Scientist: The target is a transmembrane protein from Pseudomonadota, possibly just one domain: MSVVLASVAFWAAARLTLVGDLGKPEIVHFKARFKRLKTSERKQLEADLTAKKITDKEFLDRLLVDWELKDKAGSAVPYTEQQRAELVEDWDGFEAALVEAYFENGRKAREAAEVAKNSEPPSATTI

The starting binder is an antibody Fv: VH: QVQLVQSGAEVKKPGSSVKVSCKASGGSIKDDDTSWVRQAPGQGLEWMGWIDLLIDQTNYAQKFQGRVIITADESSNTAYMELNSLKSEDTAVYYCAKESYEPVSSGGKYTYVPGHIWGQGTMVTVSS VL: DIVLTQTPLSLPVSLGDQASISCRSSQSLVNYFGYNMLHWYLQKPGQSPKLLIYKASNRASGVPDRFSGSGSGTDFTLKISRVEAEDLGVYFCSQDYNGYSITFGAGTKLELK

Backbone model:
């Protein structure tokens, strides 16, 4: 019997702190979607980032695949390469917020996802 | 300021189930994780699991995997914890707690703060 | 699981004393961002736990400056510079280094001599 993974990507909660009116911080809550890498690939990529062998941009280029982000009017901000580059340029800390979302959500969720997989019966139709 | 109000005390028989509610006010249950923690009489704290409604994800402590179900209802702004197959050792006060996203003292950065806001606790007594 | 060992388990004091409580972790709690994933709570009799210090050294909102946290890696300390009557109760350290293996120390009871 083989174990079948349910998803090749996952959503992570993300938060961006902006300087608001009168200098009061405003927190934008959104979510970002990352590729789920095989364990050895993931560990190597994370080690390379920690060792400064790759940049935050290079790390996110490998892993980030989507987001659900809204502007102040409530309109969806589409996930495109151009829009990502504009947000990184326009908002200090946007790129770091994405990296933080990856590590915090992975920390919180990685073992839970593996435990839930082991606790649920495999789908009979996928084998 | 976010506040958490839990459902009232319950007395249950062994083998039954209990479902404790945790209603948030002053903020959305969707914004931050909700955790459940219990404390047996005269004992320390024991984390049971959390739910994140933004990404529809739950995480359970290994000890409770298979017996606990954590859910939430965004429309009522309420989280729930259900514990099945109750035993006498499940007699405890059950707390909900919310994380928040708060400043770190250096440089205007923010970080996740676990267990920042707690409900008042719900006593569950399991007796034959 | 990550084990947190608190010492002492009971700390008798007089009001106005300095108090110091230790928490030792079975492994390093430093995450990718350099944060120590160790937190301190106070539980007064009949009350919910209240967060005092998060990520080793950051005071939660509304916590007096007589409370301070320090330490890194595996060894952490909570200090109270001048104990007041409202400070009495049980102090817990907690770690959330792994999101599925959140654990607490056994507690330190701060009580009058």
């Amino acid at each position: 019997m083989s174990v079948v993974l349910a998803s090749v990507a996952f959503w992570a909660a993300a938060r961006l702190t902006l300087v608001g009116d009168l200098g009061k911080p405003e927190i934008v809550h959104f979510k970002a979607r990352f590729k789920r890498l095989k364990t050895s690939e993931r560990k190597q990529l994370e080690a390379d980032l920690t060792a400064k062998k790759i940049t935050d941009k290079e790390f996110l280029d490998r892993l980030l695949v989507d987001w659900e982000l809204k502007d102040k009017a409530g309109s969806a901000v589409p996930y495109t390469e151009q829009q990502r580059a504009e947000l990184v340029e326009d908002w200090d800390g946007f790129e770091a917020a994405l990296v933080e979302a990856y590590f915090e959500n992975g920390r919180k969720a990685r073992e839970a996802a593996e435990v839930a997989k082991n606790s649920e019966p495999p789908s009979a139709t996928t084998i | 300021q976010v506040q958490l109000v839990q459902s009232g005390a319950e007395v249950k028989k062994p083998g039954s189930s209990v479902k404790v509610s945790c209603k948030a006010s002053g903020g959305s249950i969707k914004d931050d994780d909700t955790s459940w923690v219990r404390q047996a009489p005269g004992q320390g704290l024991e984390w049971m699991g959390w739910i994140d409604l933004l990404i529809d994800q739950t995480n359970y402590a290994q000890k409770f995997q298979g017996r606990v179900i954590i859910t939430a209802d965004e429309s009522s702004n309420t989280a729930y914890m259900e514990l099945n197959s109750l035993k006498s050792e499940d007699t405890a006060v059950y707390y909900c707690a919310k994380e928040s996203y708060e400043p770190v003292s250096s440089g205007g950065k923010y970080t996740y703060v676990p267990g920042h806001i707690w409900g008042q606790g719900t006593m569950v007594t399991v007796s034959s | 699981d990550i084990v947190l060992t608190q010492t002492p388990l009971s700390l008798p004091v007089s009001l106005g004393d300095q108090a110091s409580i230790s928490c030792r972790s079975s492994q390093s709690l430093v995450n990718y961002f350099g944060y120590n994933m160790l937190h301190w709570y106070l539980q007064k009799p009949g009350q919910s736990p209240k967060l005092l210090i998060y990520k080793a050294s950051n005071r939660a909102s509304g916590v007096p400056d007589r409370f301070s946290g320090s330490g890194s890696g595996t060894d952490f300390t909570l200090k109270i510079s001048r104990v007041e009557a409202e400070d009495l109760g049980v102090y817990f350290c907690s770690q959330d280094y792994n999101g599925y293996s959140i654990t607490f120390g056994a507690g330190t009871k701060l009580e009058l001599k």

How does it sit?

Colleague: Every structure, gain, loss and tie here is a computational estimate, not a measurement. Numbering runs sequentially along each chain; H: and L: mark the binder's heavy and light chains, and unprefixed residues are the target's.

Acidic heavy-chain residues form salt bridges with Arg15 on a strand and Lys108 on a helix. H:Leu54, H:Ile55 and H:Tyr110 lie against the strands, while L:Tyr32 and L:Phe33 meet the helices around Phe103. This is our first template, the running best that each step modifies.

Scientist: With leucine in place of H:Asp52 and aspartate in place of H:Tyr101, does the binder become less sticky?

Colleague: No, it is predicted to become stickier, and this becomes the template. H:52 only grazes Ala13 either way. In CDR-H3, H:101 gives up its packing and its hydrogen bond to Glu100, merely brushing Ile27. The pose shifts, bringing H:Pro103 against Thr17 and Ile27. That repositioning may help, though neither replacement can take sole credit.

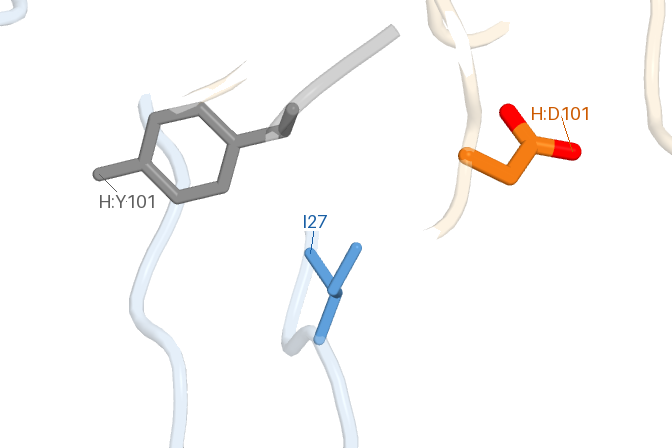
Aspartate in place of H:Tyr101 near Ile27, with the old binder overlaid on the new pose (old side chain gray, new orange, target blue). The close-ups each come from a single predicted structure, whose polar contacts are dashed; the discussion ignores those that don't recur across predictions.

Scientist: What is your best estimate for valine in place of H:Gln57 and tyrosine in place of H:Glu99?

Colleague: Binding is preserved, by this estimate, and the template stays. The CDR-H2 valine sits more snugly against Ala109, but CDR-H3 loses the H:99 salt bridge to Arg15, plus contacts with Thr17 and Ile27. Gain and loss may cancel.

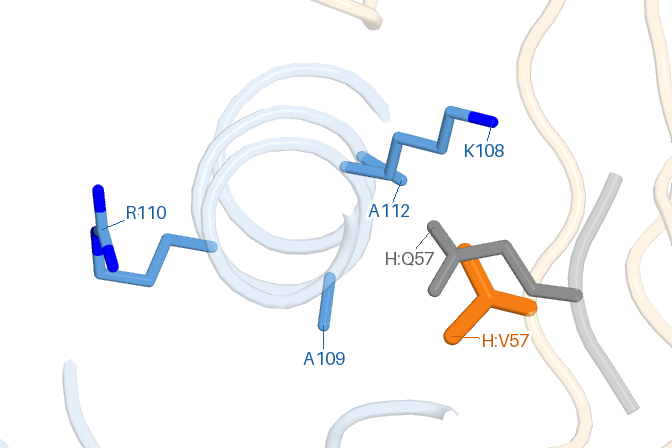
Valine in place of H:Gln57, beside Ala109 and Ala112.

Scientist: Does glutamate in place of H:Leu54, with glutamine in place of L:Gly99, strengthen binding?

Colleague: No, predicted binding gets far weaker, with no reliable pose. In the template, the leucine rests on Ala13 and the glycine skims Lys108. A charge may suit that nonpolar contact poorly, or CDR-L3 may need glycine's flexibility.

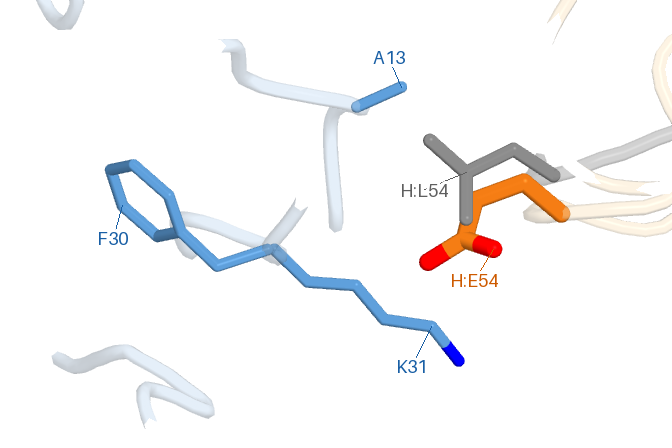
Glutamate in place of H:Leu54, with Ala13, Phe30 and Lys31.

Scientist: With valine in place of H:Gln57 and histidine in place of H:Tyr110, is the binder less sticky?

Colleague: No, about equally sticky in the prediction, so neither is kept. Valine again meets Ala109, while the smaller histidine ring loses tyrosine's hold on Thr17 and Pro25, perhaps another even trade.

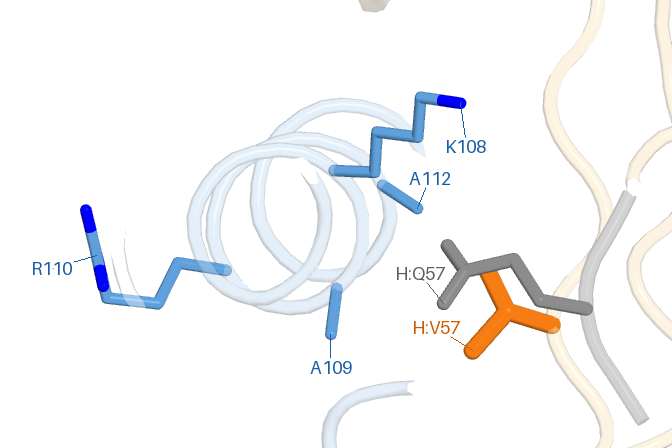
Valine in place of H:Gln57, with Lys108, Ala109 and Arg110.

Scientist: Would lysines in place of H:Gln57 and H:Pro114 strengthen, weaken or preserve binding?

Colleague: Strengthen it, by this estimate, and both join the template. Where glutamine hardly reaches Ala109, H:Lys57 hydrogen-bonds to the backbones of Ala109 and Ala112 and forms a salt bridge with Glu114. A long, positive side chain suits the exposed carbonyls at a helix's end. H:Lys114 replaces a proline with no lasting contact and sits near the like-charged Lys108, so H:Lys57 seems the likelier contributor, although this step doesn't isolate it.

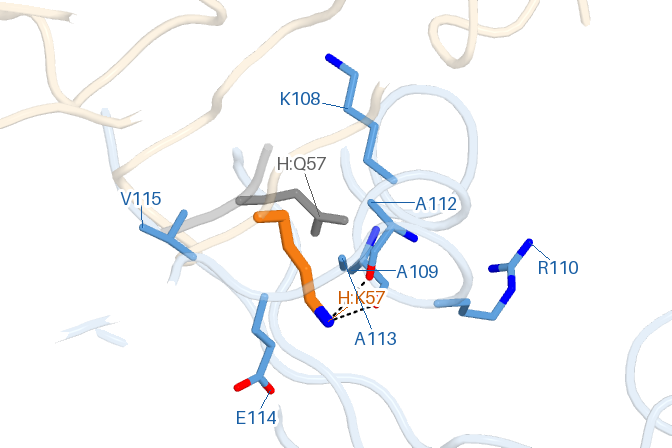
Lysine in place of H:Gln57, with Ala109, Ala112 and Glu114.

Scientist: Does glutamate in place of H:Leu54, with leucine in place of H:Pro103, strengthen binding?

Colleague: No, modelled binding gets weaker, and the pose moves. H:54 loses its packing against Ala13 and its backbone hydrogen bond to Lys31. H:103 keeps Pro25 but releases Thr17 and Ile27. New contacts elsewhere in CDR-H3 apparently fail to compensate.

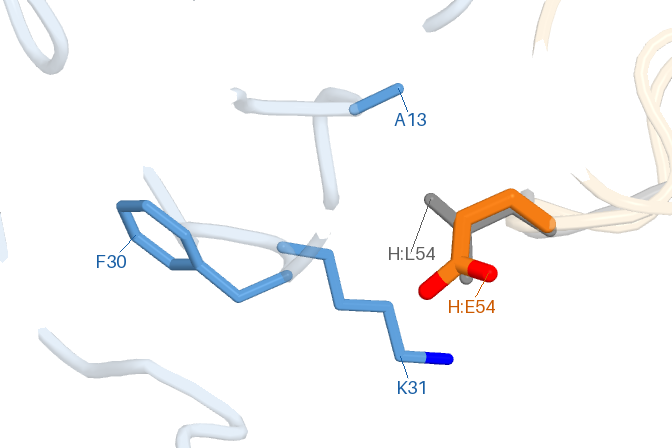
Glutamate in place of H:Leu54, near Ala13, Phe30 and Lys31.

Scientist: With glutamate in place of H:Tyr110 and lysine in place of L:Asn31, does the binder become less sticky?

Colleague: Yes, far less sticky by prediction, and no dependable pose emerges. The template's tyrosine lies against Thr17, and its CDR-L1 asparagine hydrogen-bonds to Glu104. Disturbing strand and helix contacts together may be too costly.

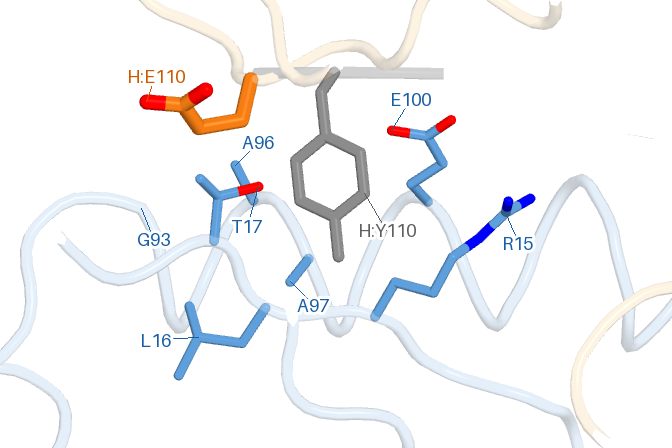
Glutamate in place of H:Tyr110, with Arg15, Thr17 and Glu100.

Scientist: What is your estimate for phenylalanine in place of H:Tyr112 and glutamine in place of L:Tyr32?

Colleague: Binding weakens greatly, by this estimate, leaving the binder's placement uncertain. In the template, H:Tyr112 leans on Arg15, and L:Tyr32 on Leu49, Thr50 and Phe103. Losing a ring at that largely hydrophobic patch could explain it, but H:112's missing hydroxyl could also matter.

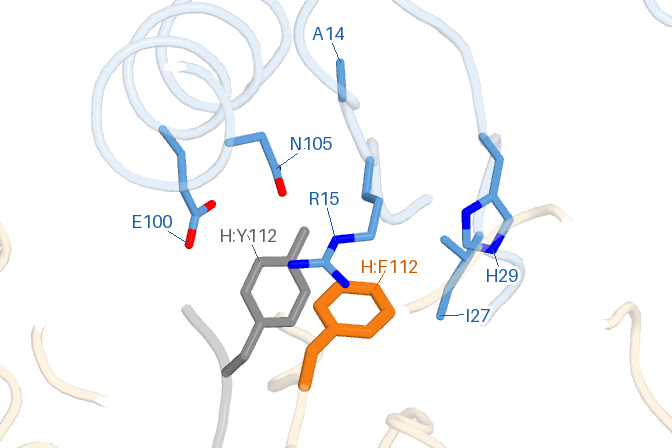
Phenylalanine in place of H:Tyr112, with Arg15, Ile27 and Glu100.

Scientist: Does proline in place of H:Leu52, with isoleucine in place of H:Lys109, strengthen binding?

Colleague: No, computed binding gets far weaker, without a trustworthy pose. The old contacts don't explain it: the leucine only brushes Ala13 and Lys108, and the lysine has no stable target partner. Proline might distort CDR-H2.

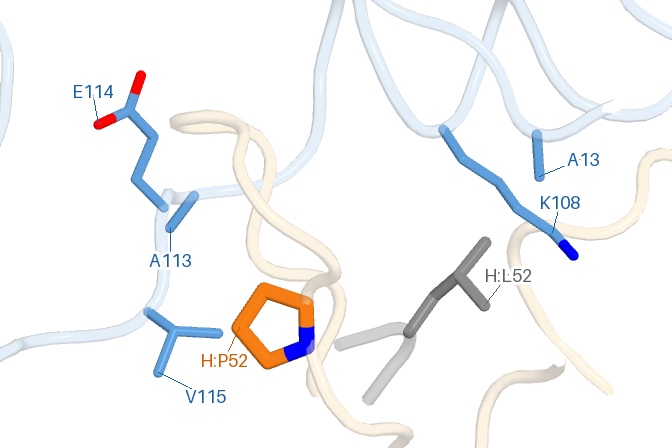
Proline in place of H:Leu52, overlaid on the template's pose near Ala13 and Lys108.

Scientist: With proline in place of H:Asp33 and methionine in place of H:Leu54, is the binder less sticky?

Colleague: Yes, it is predicted to be less sticky. Methionine keeps leucine's contacts and adds packing against His29, Phe30 and Lys31, but proline removes CDR-H1's salt bridge to Lys108. That loss, or proline's rigidity, probably outweighs the extra packing.

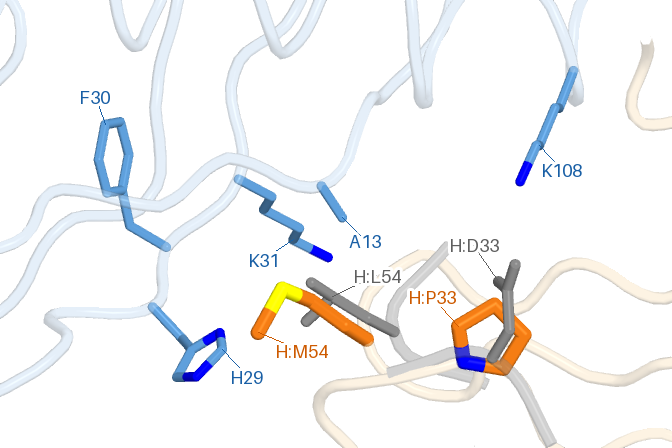
Methionine in place of H:Leu54 and proline in place of H:Asp33, with Ala13, Lys31 and Lys108.

Scientist: Would alanine in place of H:Pro103 and phenylalanine in place of L:Tyr32 strengthen, weaken or preserve binding?

Colleague: Weaken it sharply, by this estimate, with no convincing pose. The template's proline spans Thr17, Pro25 and Ile27, and its tyrosine covers the Phe103 patch. Keeping a ring there is not enough in this pairing; proline's shape, tyrosine's hydroxyl or both may count.

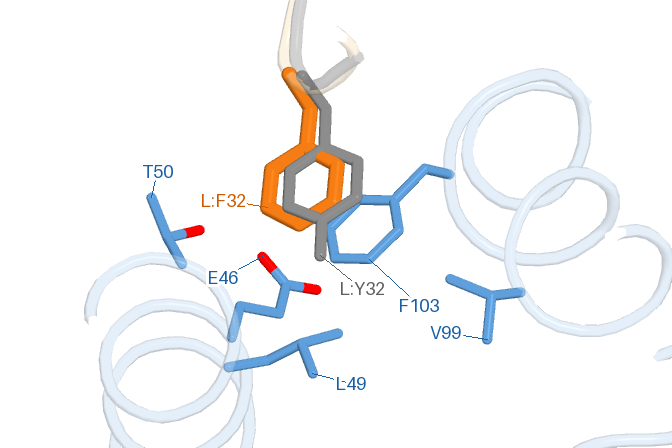
Phenylalanine in place of L:Tyr32, overlaid on the template's pose near Leu49, Thr50 and Phe103.

Scientist: Does lysine in place of H:Tyr110, with aspartate in place of L:Tyr32, strengthen binding?

Colleague: No, expected binding gets far weaker, and the binder cannot be placed confidently. Charged side chains are probably poor substitutes for the broad rings against Thr17 and the Phe103 patch.

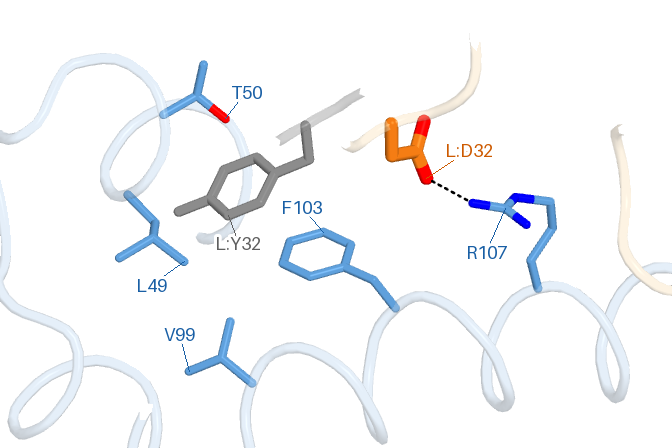
Aspartate in place of L:Tyr32, with Leu49, Phe103 and Arg107.

Scientist: With serine in place of H:Asp31 and tyrosine in place of H:Thr111, does the binder become less sticky?

Colleague: No, about equally sticky as modelled, so the template stands. H:31 touches His29 either way, and neither H:111 residue holds the target steadily. Added contacts from Glu111 to Ala113 bring no evident benefit.

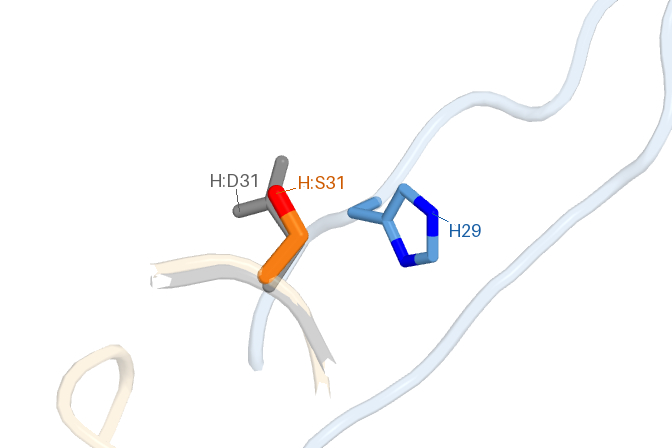
Serine in place of H:Asp31, beside His29.

Scientist: What is your estimate for asparagine in place of H:Asp31 and methionine in place of L:Tyr100?

Colleague: Binding strengthens, by this estimate, and both are kept. Asparagine still meets His29. In CDR-L3, methionine retains tyrosine's contacts with Arg107 and Glu111 and adds Lys108 and Ala112, although L:Tyr32 leaves Leu49. A flexible side chain may follow the helix better, but removing H:31's charge could contribute too.

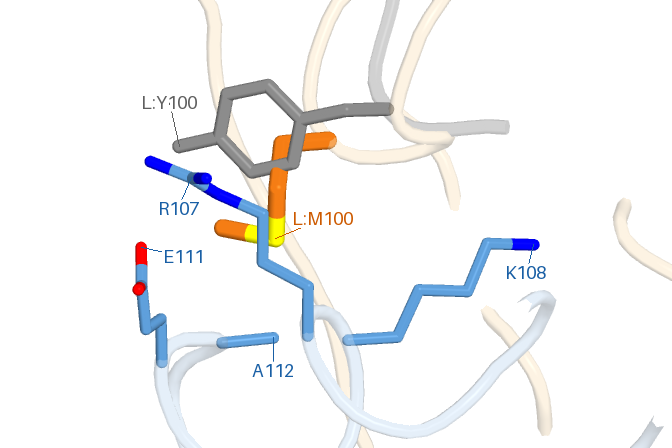
Methionine in place of L:Tyr100, with Arg107, Lys108, Glu111 and Ala112.

Scientist: Which design comes out best overall?

Colleague: The one from that step: VH: QVQLVQSGAEVKKPGSSVKVSCKASGGSIKNDDTSWVRQAPGQGLEWMGWILLLIDKTNYAQKFQGRVIITADESSNTAYMELNSLKSEDTAVYYCAKESDEPVSSGGKYTYVKGHIWGQGTMVTVSS VL: DIVLTQTPLSLPVSLGDQASISCRSSQSLVNYFGYNMLHWYLQKPGQSPKLLIYKASNRASGVPDRFSGSGSGTDFTLKISRVEAEDLGVYFCSQDYNGMSITFGAGTKLELK

It carries H:Asn31, H:Leu52, H:Lys57, H:Asp101, H:Lys114 and L:Met100. Its predicted binding is far better than the starting design's, with moderate confidence in the interface, where H:Asp101 now forms a salt bridge with Arg15.

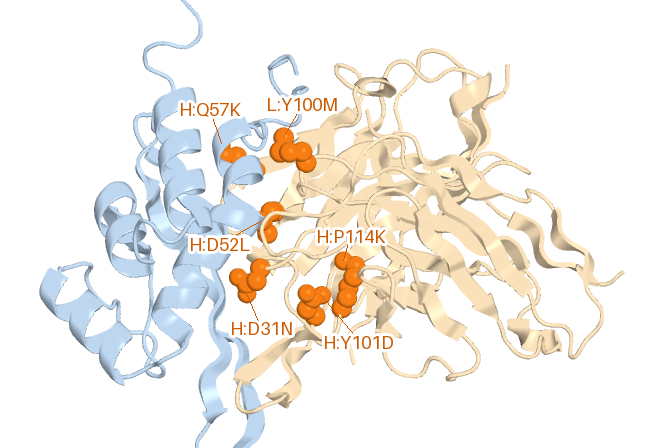
The whole final complex, target pale blue and binder pale orange, with side chains that differ from the start as orange spheres.

Scientist: So what does this target want from a binder?

Colleague: The predictions favor complementary charges: acids at H:33 and H:101 for Lys108 and Arg15, and lysine at H:57 for Glu114 and the helix end. They favor nonpolar side chains at H:54 and H:55 and proline at H:103 against the strands, tyrosine at L:32 against Phe103, and flexible methionine at L:100 along the helix. H:Tyr110 and H:Tyr112 also cover the strands, though histidine at H:110 is tolerated in one pairing.

Because the replacements come in pairs, each preference is an inference. With that caution, the predictions argue against charges at H:54 or H:110, prolines at H:33 or H:52, and replacing H:Pro103 or L:Tyr32.